# Shaping a nanobody against a PknH-like domain

Let's begin with a phenylalanine, its ring exposed on a strand with helices close by. It belongs to our target, the PknH-like extracellular domain-containing protein of Corynebacterium falsenii, and the starting nanobody was modelled resting against it. Every structure and binding effect you will meet was computed, not measured.

Here is the target: MNKDSNLNEAILTPEDGPQGAEYFNVGATFNERQGAHPEDAQMFTQMASDTTFNPPECAGLYLSGADLIAMVARDPQKVSAVQYSVGGAGDNAAEPANPEDPAAQAEGDAAVEQPGTDTGADGATYSVVLSGSDSSPKVPQDIGACKTFTREYTQMSGARVMNFSTTPWDAGIDGADEHVAAEEKLDNVTVGGQDSDMPGIGETNYLIAGTVNGVYFQVVSLGKTASKDVVKELAQKQVDRLRG

And here is the starting nanobody: DVQLVESGGGLVQPGGSLRLSCAASGRTFNLFIFGWFRQAPGKAREFVVAIDQFGRTKDAVSLEGRFTISRDNAKNTVYLQINSLRPEDTAVYYCASTFPLGGDLGYSEKFYFYWGQGTLVTVSS

Predicted starting complex, target first:
């Protein structure tokens, strides 16, 4: 398959994922939205065009949800994405304490010992993205140039700068025309020069990005129990499907 | 499709508390990010709080931590606990959801693809 192919026919399926994973077809969901809200495409495209990477060649190592939305909005038939989720949040979710309830207030320390929504999930999410769009990110020629890189987007409250570091690893994907693999960490985020909180700062994500017959692919993991082996397996399956 | 149905709205006194529920159906709950938004009469809809697939949360700083989101994946339900209610909290409260995001999108309503019908909270003066 190549960049002119229907990539929704090439993207991985529920059976390709980890055992027991929940599956979500992101591309199908966004296409439904574009049919209902075609006016949003210009906004998403503008958001993407206002984003810069430094060094610029590292753009292929990070796709936010906003970047994915913008790519689908621009070229809806040339972009496909799916997600797998295993384990996760809420396996011990509890009702929030009611501060007007004297018993809840008195049991605050005991309630803190119960499993709750703040325990951090033991799960992982794996995302697979395909793009045949002319606006697809390029895979870095020298992953060493991306040992550190930034992504910047200007908001009303100032420039939002995400700082990343990478450690390359050898994924050994057979059949890719090119590929890189990295342990990728979001080291910090600033807005208008001030530190900003967000989920995932300090956590390591496993990423493989590459091309097959002009099709850009990326597999990336999120979460505490993410596995390099799962990322590699998904990438190899996706490359094999593209080669046919 | 995901379908979202809010409940638990009503009339409350200033200084009181209220818990809203959002029942989700149709798709796998565990994978999604959920958020609460609100719209006061004559105002734009605004972000209140969100929870990701891992249970991490982000709230609007202007709400001073009075709003707490939680999720129960076994019941496919999201909750909003509202404490120390003020008359300016009077609004229709909406539950919304979207697919998990690999980075920070800002919790703008434009990134939420599924919306409930809303539930009205009135704080009596």
């Amino acid at each position: 398959m190549n960049k002119d192919s229907n990539l929704n026919e090439a993207i991985l399926t529920p059976e390709d994922g980890p055992q027991g994973a929940e599956y979500f077809n992101v591309g199908a969901t966004f296409n439904e939205r574009q049919g209902a809200h075609p006016e949003d495409a210009q906004m998403f495209t503008q958001m993407a065009s206002d984003t810069t990477f430094n060094p610029p060649e590292c753009a292929g190592l990070y796709l936010s949800g906003a970047d994915l939305i913008a790519m689908v909005a621009r070229d809806p038939q040339k972009v496909s994405a799916v997600q797998y989720s295993v384990g996760g949040a809420g396996d011990n979710a509890a009702e929030p304490a009611n501060p007007e309830d004297p018993a809840a207030q008195a049991e605050g320390d005991a309630a803190v010992e119960q499993p709750g929504t703040d325990t951090g999930a033991d799960g992982a999410t794996y995302s697979v993205v395909l793009s045949g769009s002319d606006s697809s990110p390029k895979v870095p020629q020298d992953i060493g140039a991306c040992k550190t890189f930034t992504r910047e987007y200007t908001q009303m409250s100032g420039a939002r700068v995400m700082n990343f570091s990478t450690t390359p690893w050898d994924a050994g994907i057979d059949g890719a025309d090119e590929h890189v693999a990295a342990e990728e960490k979001l080291d910090n985020v600033t807005v208008g020069g001030q530190d900003s909180d967000m989920p995932g700062i300090g956590e390591t994500n496993y990423l493989i990005a590459g091309t097959v017959n002009g099709v850009y692919f990326q597999v990336v993991s999120l979460g505490k129990t993410a596995s390099k082996d799962v990322v590699k397996e998904l990438a190899q399956k996706q490359v094999d499907r593209l080669r046919g | 499709d995901v379908q979202l149905v809010e409940s638990g709205g009503g009339l409350v006194q200033p200084g009181g508390s209220l818990r809203l529920s959002c029942a989700a159906s149709g798709r796998t709950f565990n994978l999604f990010i959920f958020g609460w938004f609100r719209q006061a009469p004559g105002k734009a809809r605004e972000f209140v709080v969100a929870i990701d697939q891992f249970g991490r949360t982000k709230d609007a700083v202007s709400l001073e931590g009075r709003f707490t989101i939680s999720r129960d994946n076994a019941k496919n339900t999201v909750y909003l606990q509202i404490n120390s209610l003020r008359p300016e909290d009077t609004a229709v409260y909406y539950c919304a959801s979207t697919f998990p995001l690999g980075g920070d999108l800002g919790y703008s309503e434009k990134f939420y693809f599924y919306w409930g019908q809303g539930t009205l909270v009135t704080v009596s003066s």

Numbering runs sequentially along each chain, not by an antibody scheme. That phenylalanine, target F24, met binder L31 and F32 from CDR1 and F99 from CDR3. The starting design was our first running best.

## 1. D104L/K110R/Y114I

For the D104L/K110R/Y114I variant, predicted binding was far worse. In CDR3, D104 and K110 had formed salt bridges with target R160 and D40, and Y114 had hydrogen-bonded to target T29. The variant could not be placed reliably. Losing polar partners at 104 and 114 may have hurt, but we cannot separate the mutations.

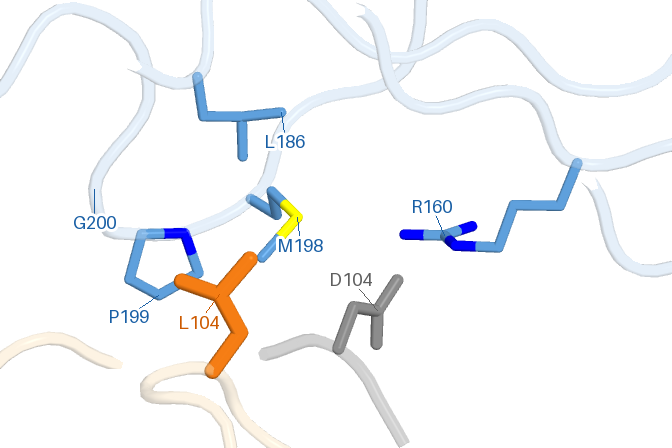
D104L, laid onto the earlier pose near target R160 and M198, with the old side chain gray, the new one orange and target residues blue. Throughout, dashed lines are the polar contacts of just the one model drawn; the discussion ignores those that don't recur across predictions.

## 2. L31W/Q53I/G103R

Scoring L31W/Q53I/G103R suggested much poorer binding. L31 in CDR1 had rested against target E22, F24, Q83 and S85, Q53 in CDR2 had hydrogen-bonded to target T125, and G103 in CDR3 had grazed the surface. No dependable pose emerged. Perhaps the added bulk did not fit, and isoleucine could not replace glutamine's side-chain hydrogen bond.

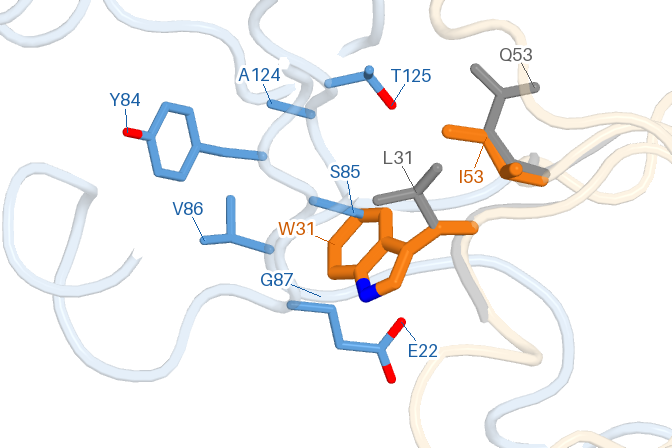
L31W and Q53I on the earlier pose, beside target E22, S85 and T125.

## 3. R56W/K110M/F113L

Following R56W/K110M/F113L, the complex was predicted to be far less stable, and its geometry was uncertain. R56 in CDR2 and K110 in CDR3 had paired with target E203 and D40, while binder F113 had leaned on target T29, F30, R33 and I69. Removing the positive charges facing those acids was a plausible cause.

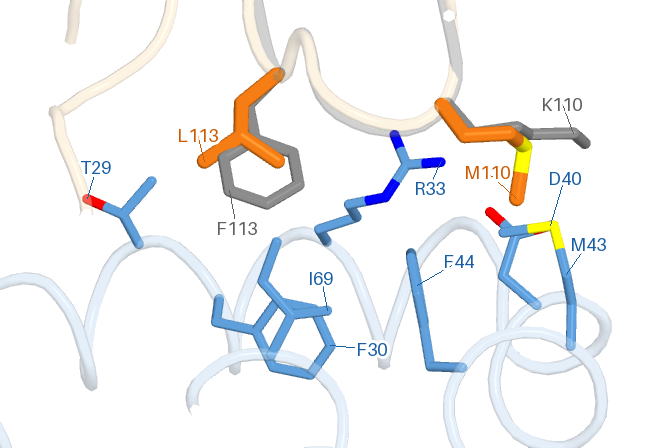
K110M and F113L on the earlier pose, near target R33, D40 and I69.

## 4. N30G/P100F/L105F

For the N30G/P100F/L105F variant, the modelled interface bound about as well as before. In CDR1, glycine gave up N30's side-chain contacts with target E22 but kept the backbone hydrogen bond. In CDR3, F100 kept its backbone bond to target Q83 and reached L222, while F105 found target P199. Gains and losses may have cancelled, and the starting design remained the running best.

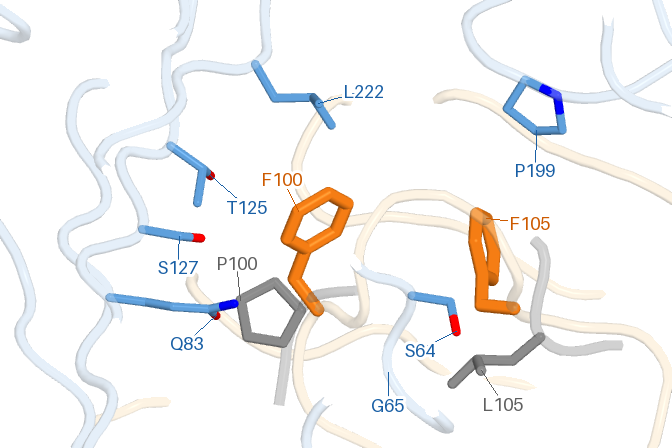
P100F and L105F with target Q83, P199 and L222.

## 5. F99G/D104M/Y114N

Scoring F99G/D104M/Y114N, all in CDR3, pointed to much weaker predicted binding, with no trustworthy placement. Think about what glycine took away: a ring that had covered target F24, V26 and I69. Methionine also could not keep the salt bridge to target R160, and asparagine might have fallen short of target T29. Any of these could have mattered.

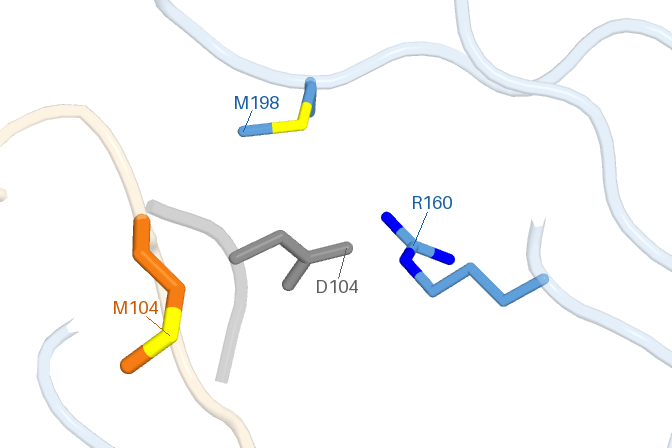
D104M on the earlier pose, next to target R160 and M198.

## 6. L31I/F54Y/L101N

Following L31I/F54Y/L101N, the computed complex was far less stable and had no clear arrangement. Binder L31 had lain on the strands around target F24, F54 in CDR2 against target G123, A124, L222 and G223, and L101 in CDR3 on target G65. A shifted branch, an extra hydroxyl or a polar amide might each have disturbed close packing.

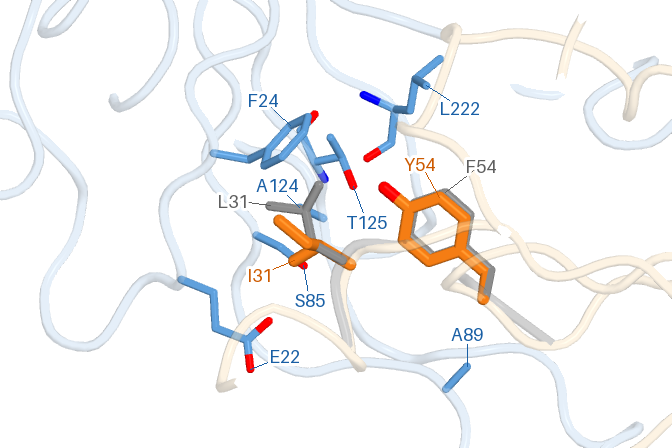
F54Y and L31I on the earlier pose, among target F24, A124 and L222.

## 7. D52E

For the D52E variant, binding was predicted to be worse. This CDR2 aspartate had only brushed target P199, yet one added methylene left the pose in doubt. The contacts did not explain why.

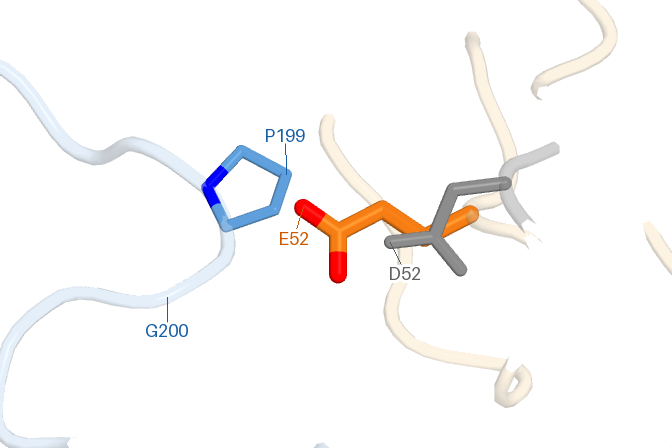
D52E beside target P199 and G200.

## 8. T28R/R56F/G103F

Scoring T28R/R56F/G103F suggested far poorer binding, and the model gave no reliable pose. T28 in CDR1 had skimmed target E22 and Y23, and G103 in CDR3 had skimmed target Y62 and M198. Both became bulky, while binder R56 lost the charge that had matched target E203. Crowding, the missing salt bridge or both could have been responsible.

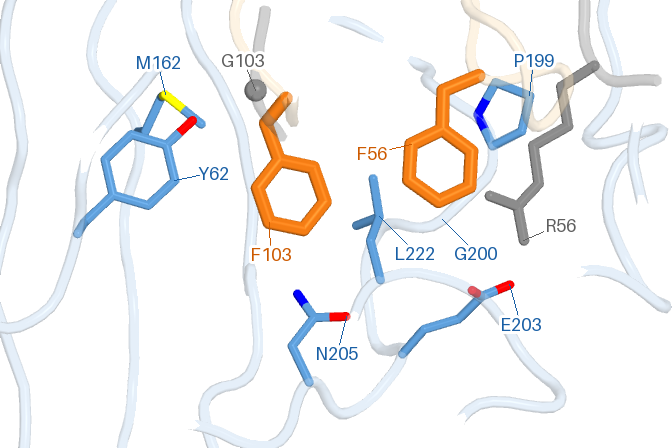
G103F and R56F with target Y62, P199 and E203.

## 9. R27G/T28I/R56I

Following R27G/T28I/R56I, the complex was expected to be much less stable, with its pose unresolved. The two CDR1 residues had made little contact, so suspicion fell on binder R56, the partner of target P199 and E203. Notice that every variant replacing this arginine fared badly, though none changed it alone.

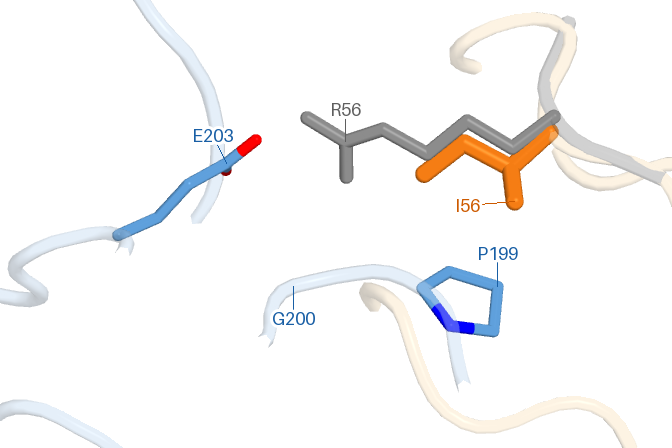
R56I on the earlier pose, facing target P199, G200 and E203.

## 10. L101W

For the L101W variant, the interface was predicted to bind better. Leucine at this CDR3 position had touched only target G65. Tryptophan spread across target V26, S64, G65, L68, A81, Q83, S127 and V129, and hydrogen-bonded to the backbone of L63.

Why might that help? The indole apparently filled a hollow between helix and strands, offering both a broad nonpolar face and a hydrogen-bond donor. The pose shifted and binder F111 lost contact with target M47, but this variant became the running best.

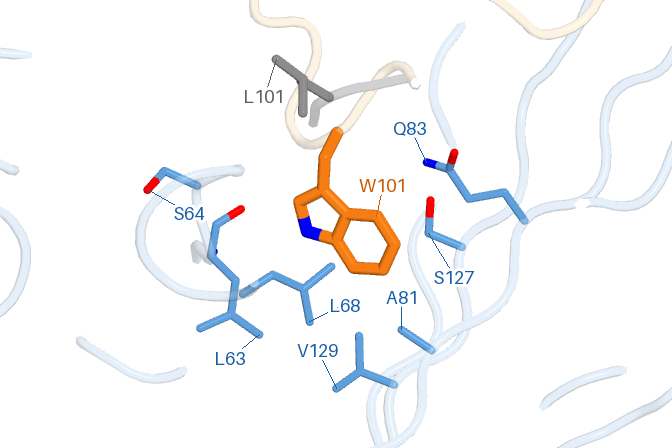
L101W among target L63, L68, Q83 and V129.

## 11. P100H/L105W/F113E

Scoring P100H/L105W/F113E suggested much poorer binding than the new running best, and no firm placement. In CDR3, P100 had sat against target Q83, L105 had lacked a steady partner, and F113 had met target F30, R33 and I69. Even with that arginine nearby, glutamate may have suited the greasy patch poorly, although the other mutations could share the blame.

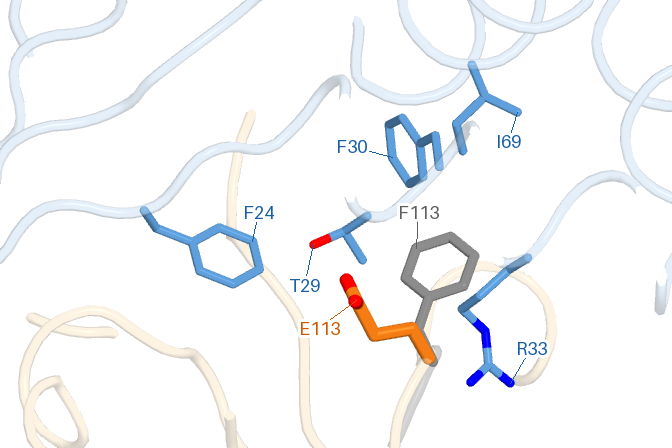
F113E on the earlier pose, near target F30, R33 and I69.

## 12. F113L

Following F113L alone, the modelled complex was more stable. Leucine kept contact with target F30 and R33, let go of I69, and made a hydrogen bond from its backbone to target R33. As the pose moved, binder W101 gained packing against target L63, while binder Q53 and P100 lost backbone hydrogen bonds.

The smaller hydrophobe may have let CDR3 settle differently. Recall that variant 3 also contained this mutation, so a poor combination can hide a useful change. F113L joined L101W in the running best.

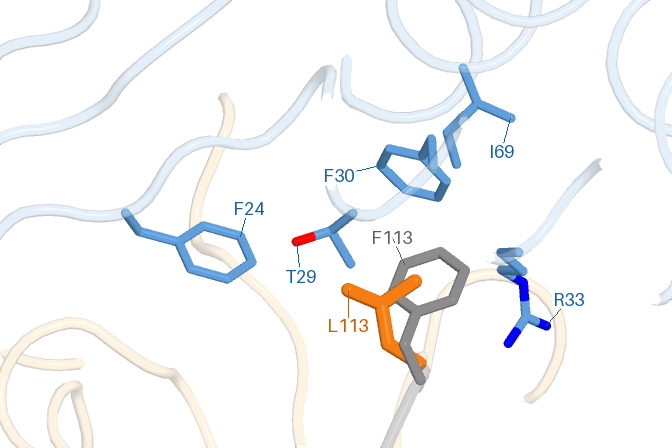
F113L with target F30, R33 and I69.

## 13. F111D

For the F111D variant, computed binding was worse. In the running best, this CDR3 ring had lain against target M47 and A66, whereas aspartate scarcely reached target M47 and R160. The shifted pose gained a salt bridge from binder K58 to target D197, but lost CDR1's backbone hydrogen bonds to target E22. A small charged group was probably a poor match for this nonpolar helical surface, and F111 stayed.

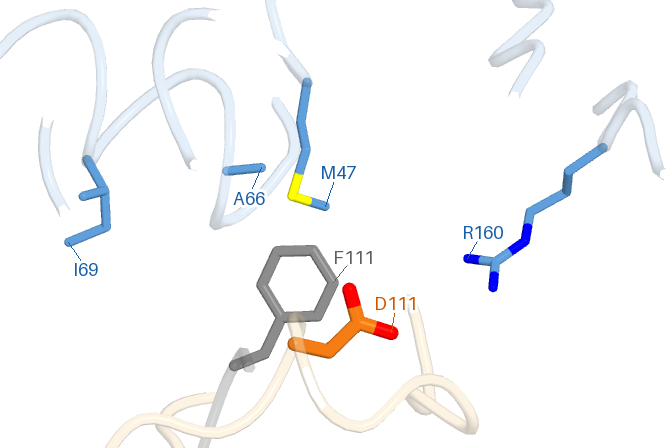
F111D near target M47, A66 and R160.

## 14. L31H/D104Q/S108P

Scoring L31H/D104Q/S108P suggested better binding in the model. In CDR1, histidine preserved leucine's packing against target F24, Q83 and S85 and added hydrogen bonds to the latter two, although binder positions 30 and 31 lost their hold on target E22.

In CDR3, Q104 traded the salt bridge with target R160 for a hydrogen bond to Y62 and packing against M162. Binder P108 made only glancing contact with target M47, but might have stiffened the loop. We cannot credit any one mutation, and all three were carried forward.

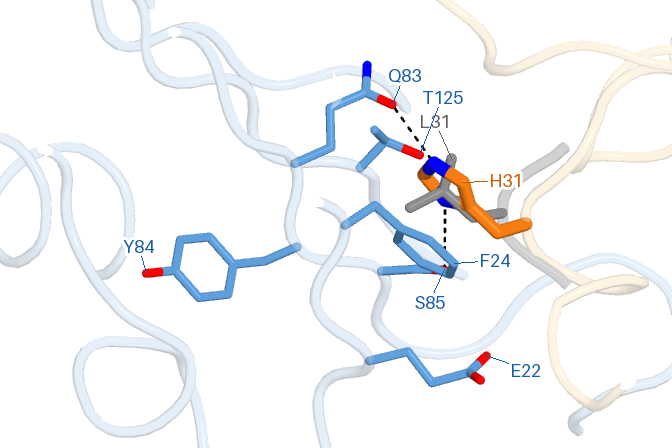
L31H beside target F24, Q83 and S85.

## What this target wants from a binder

The overall best design carried L31H/L101W/D104Q/S108P/F113L. It was predicted to bind far better than the start, with a confidently modelled interface.

Here is its sequence: DVQLVESGGGLVQPGGSLRLSCAASGRTFNHFIFGWFRQAPGKAREFVVAIDQFGRTKDAVSLEGRFTISRDNAKNTVYLQINSLRPEDTAVYYCASTFPWGGQLGYPEKFYLYWGQGTLVTVSS

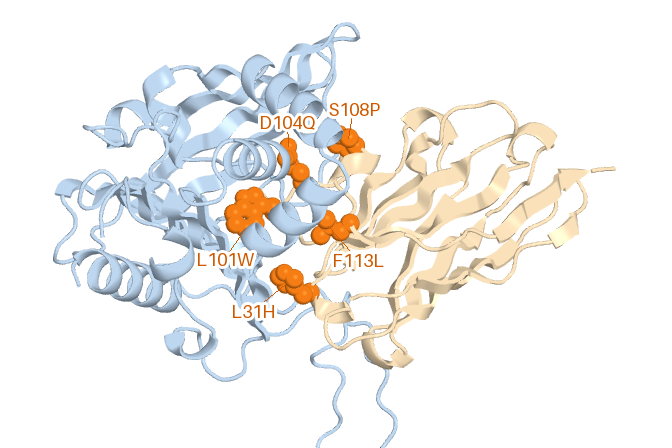
The whole final complex, with the target pale blue, the binder pale orange and side chains that differ from the start as orange spheres.

So what should you take away? The clearest lessons came from single mutations in the binder's CDR3. The predictions favored tryptophan at 101, between the target's helix and strands, leucine over phenylalanine at 113, beside target R33, and phenylalanine over aspartate at 111, against the helices.

With less certainty, they favored hydrogen-bonding side chains that also pack: binder H31 against target Q83 and S85, and binder Q104 against target Y62 and M162. The best design also retained its aromatic F54 and F99, and its positive R56 and K110 opposite target E203 and D40.

The predictions argued against acids on the nonpolar patches and against lengthening binder D52. Variants that removed those positive charges or put bulk at binder G103 also fared poorly, though always alongside other mutations.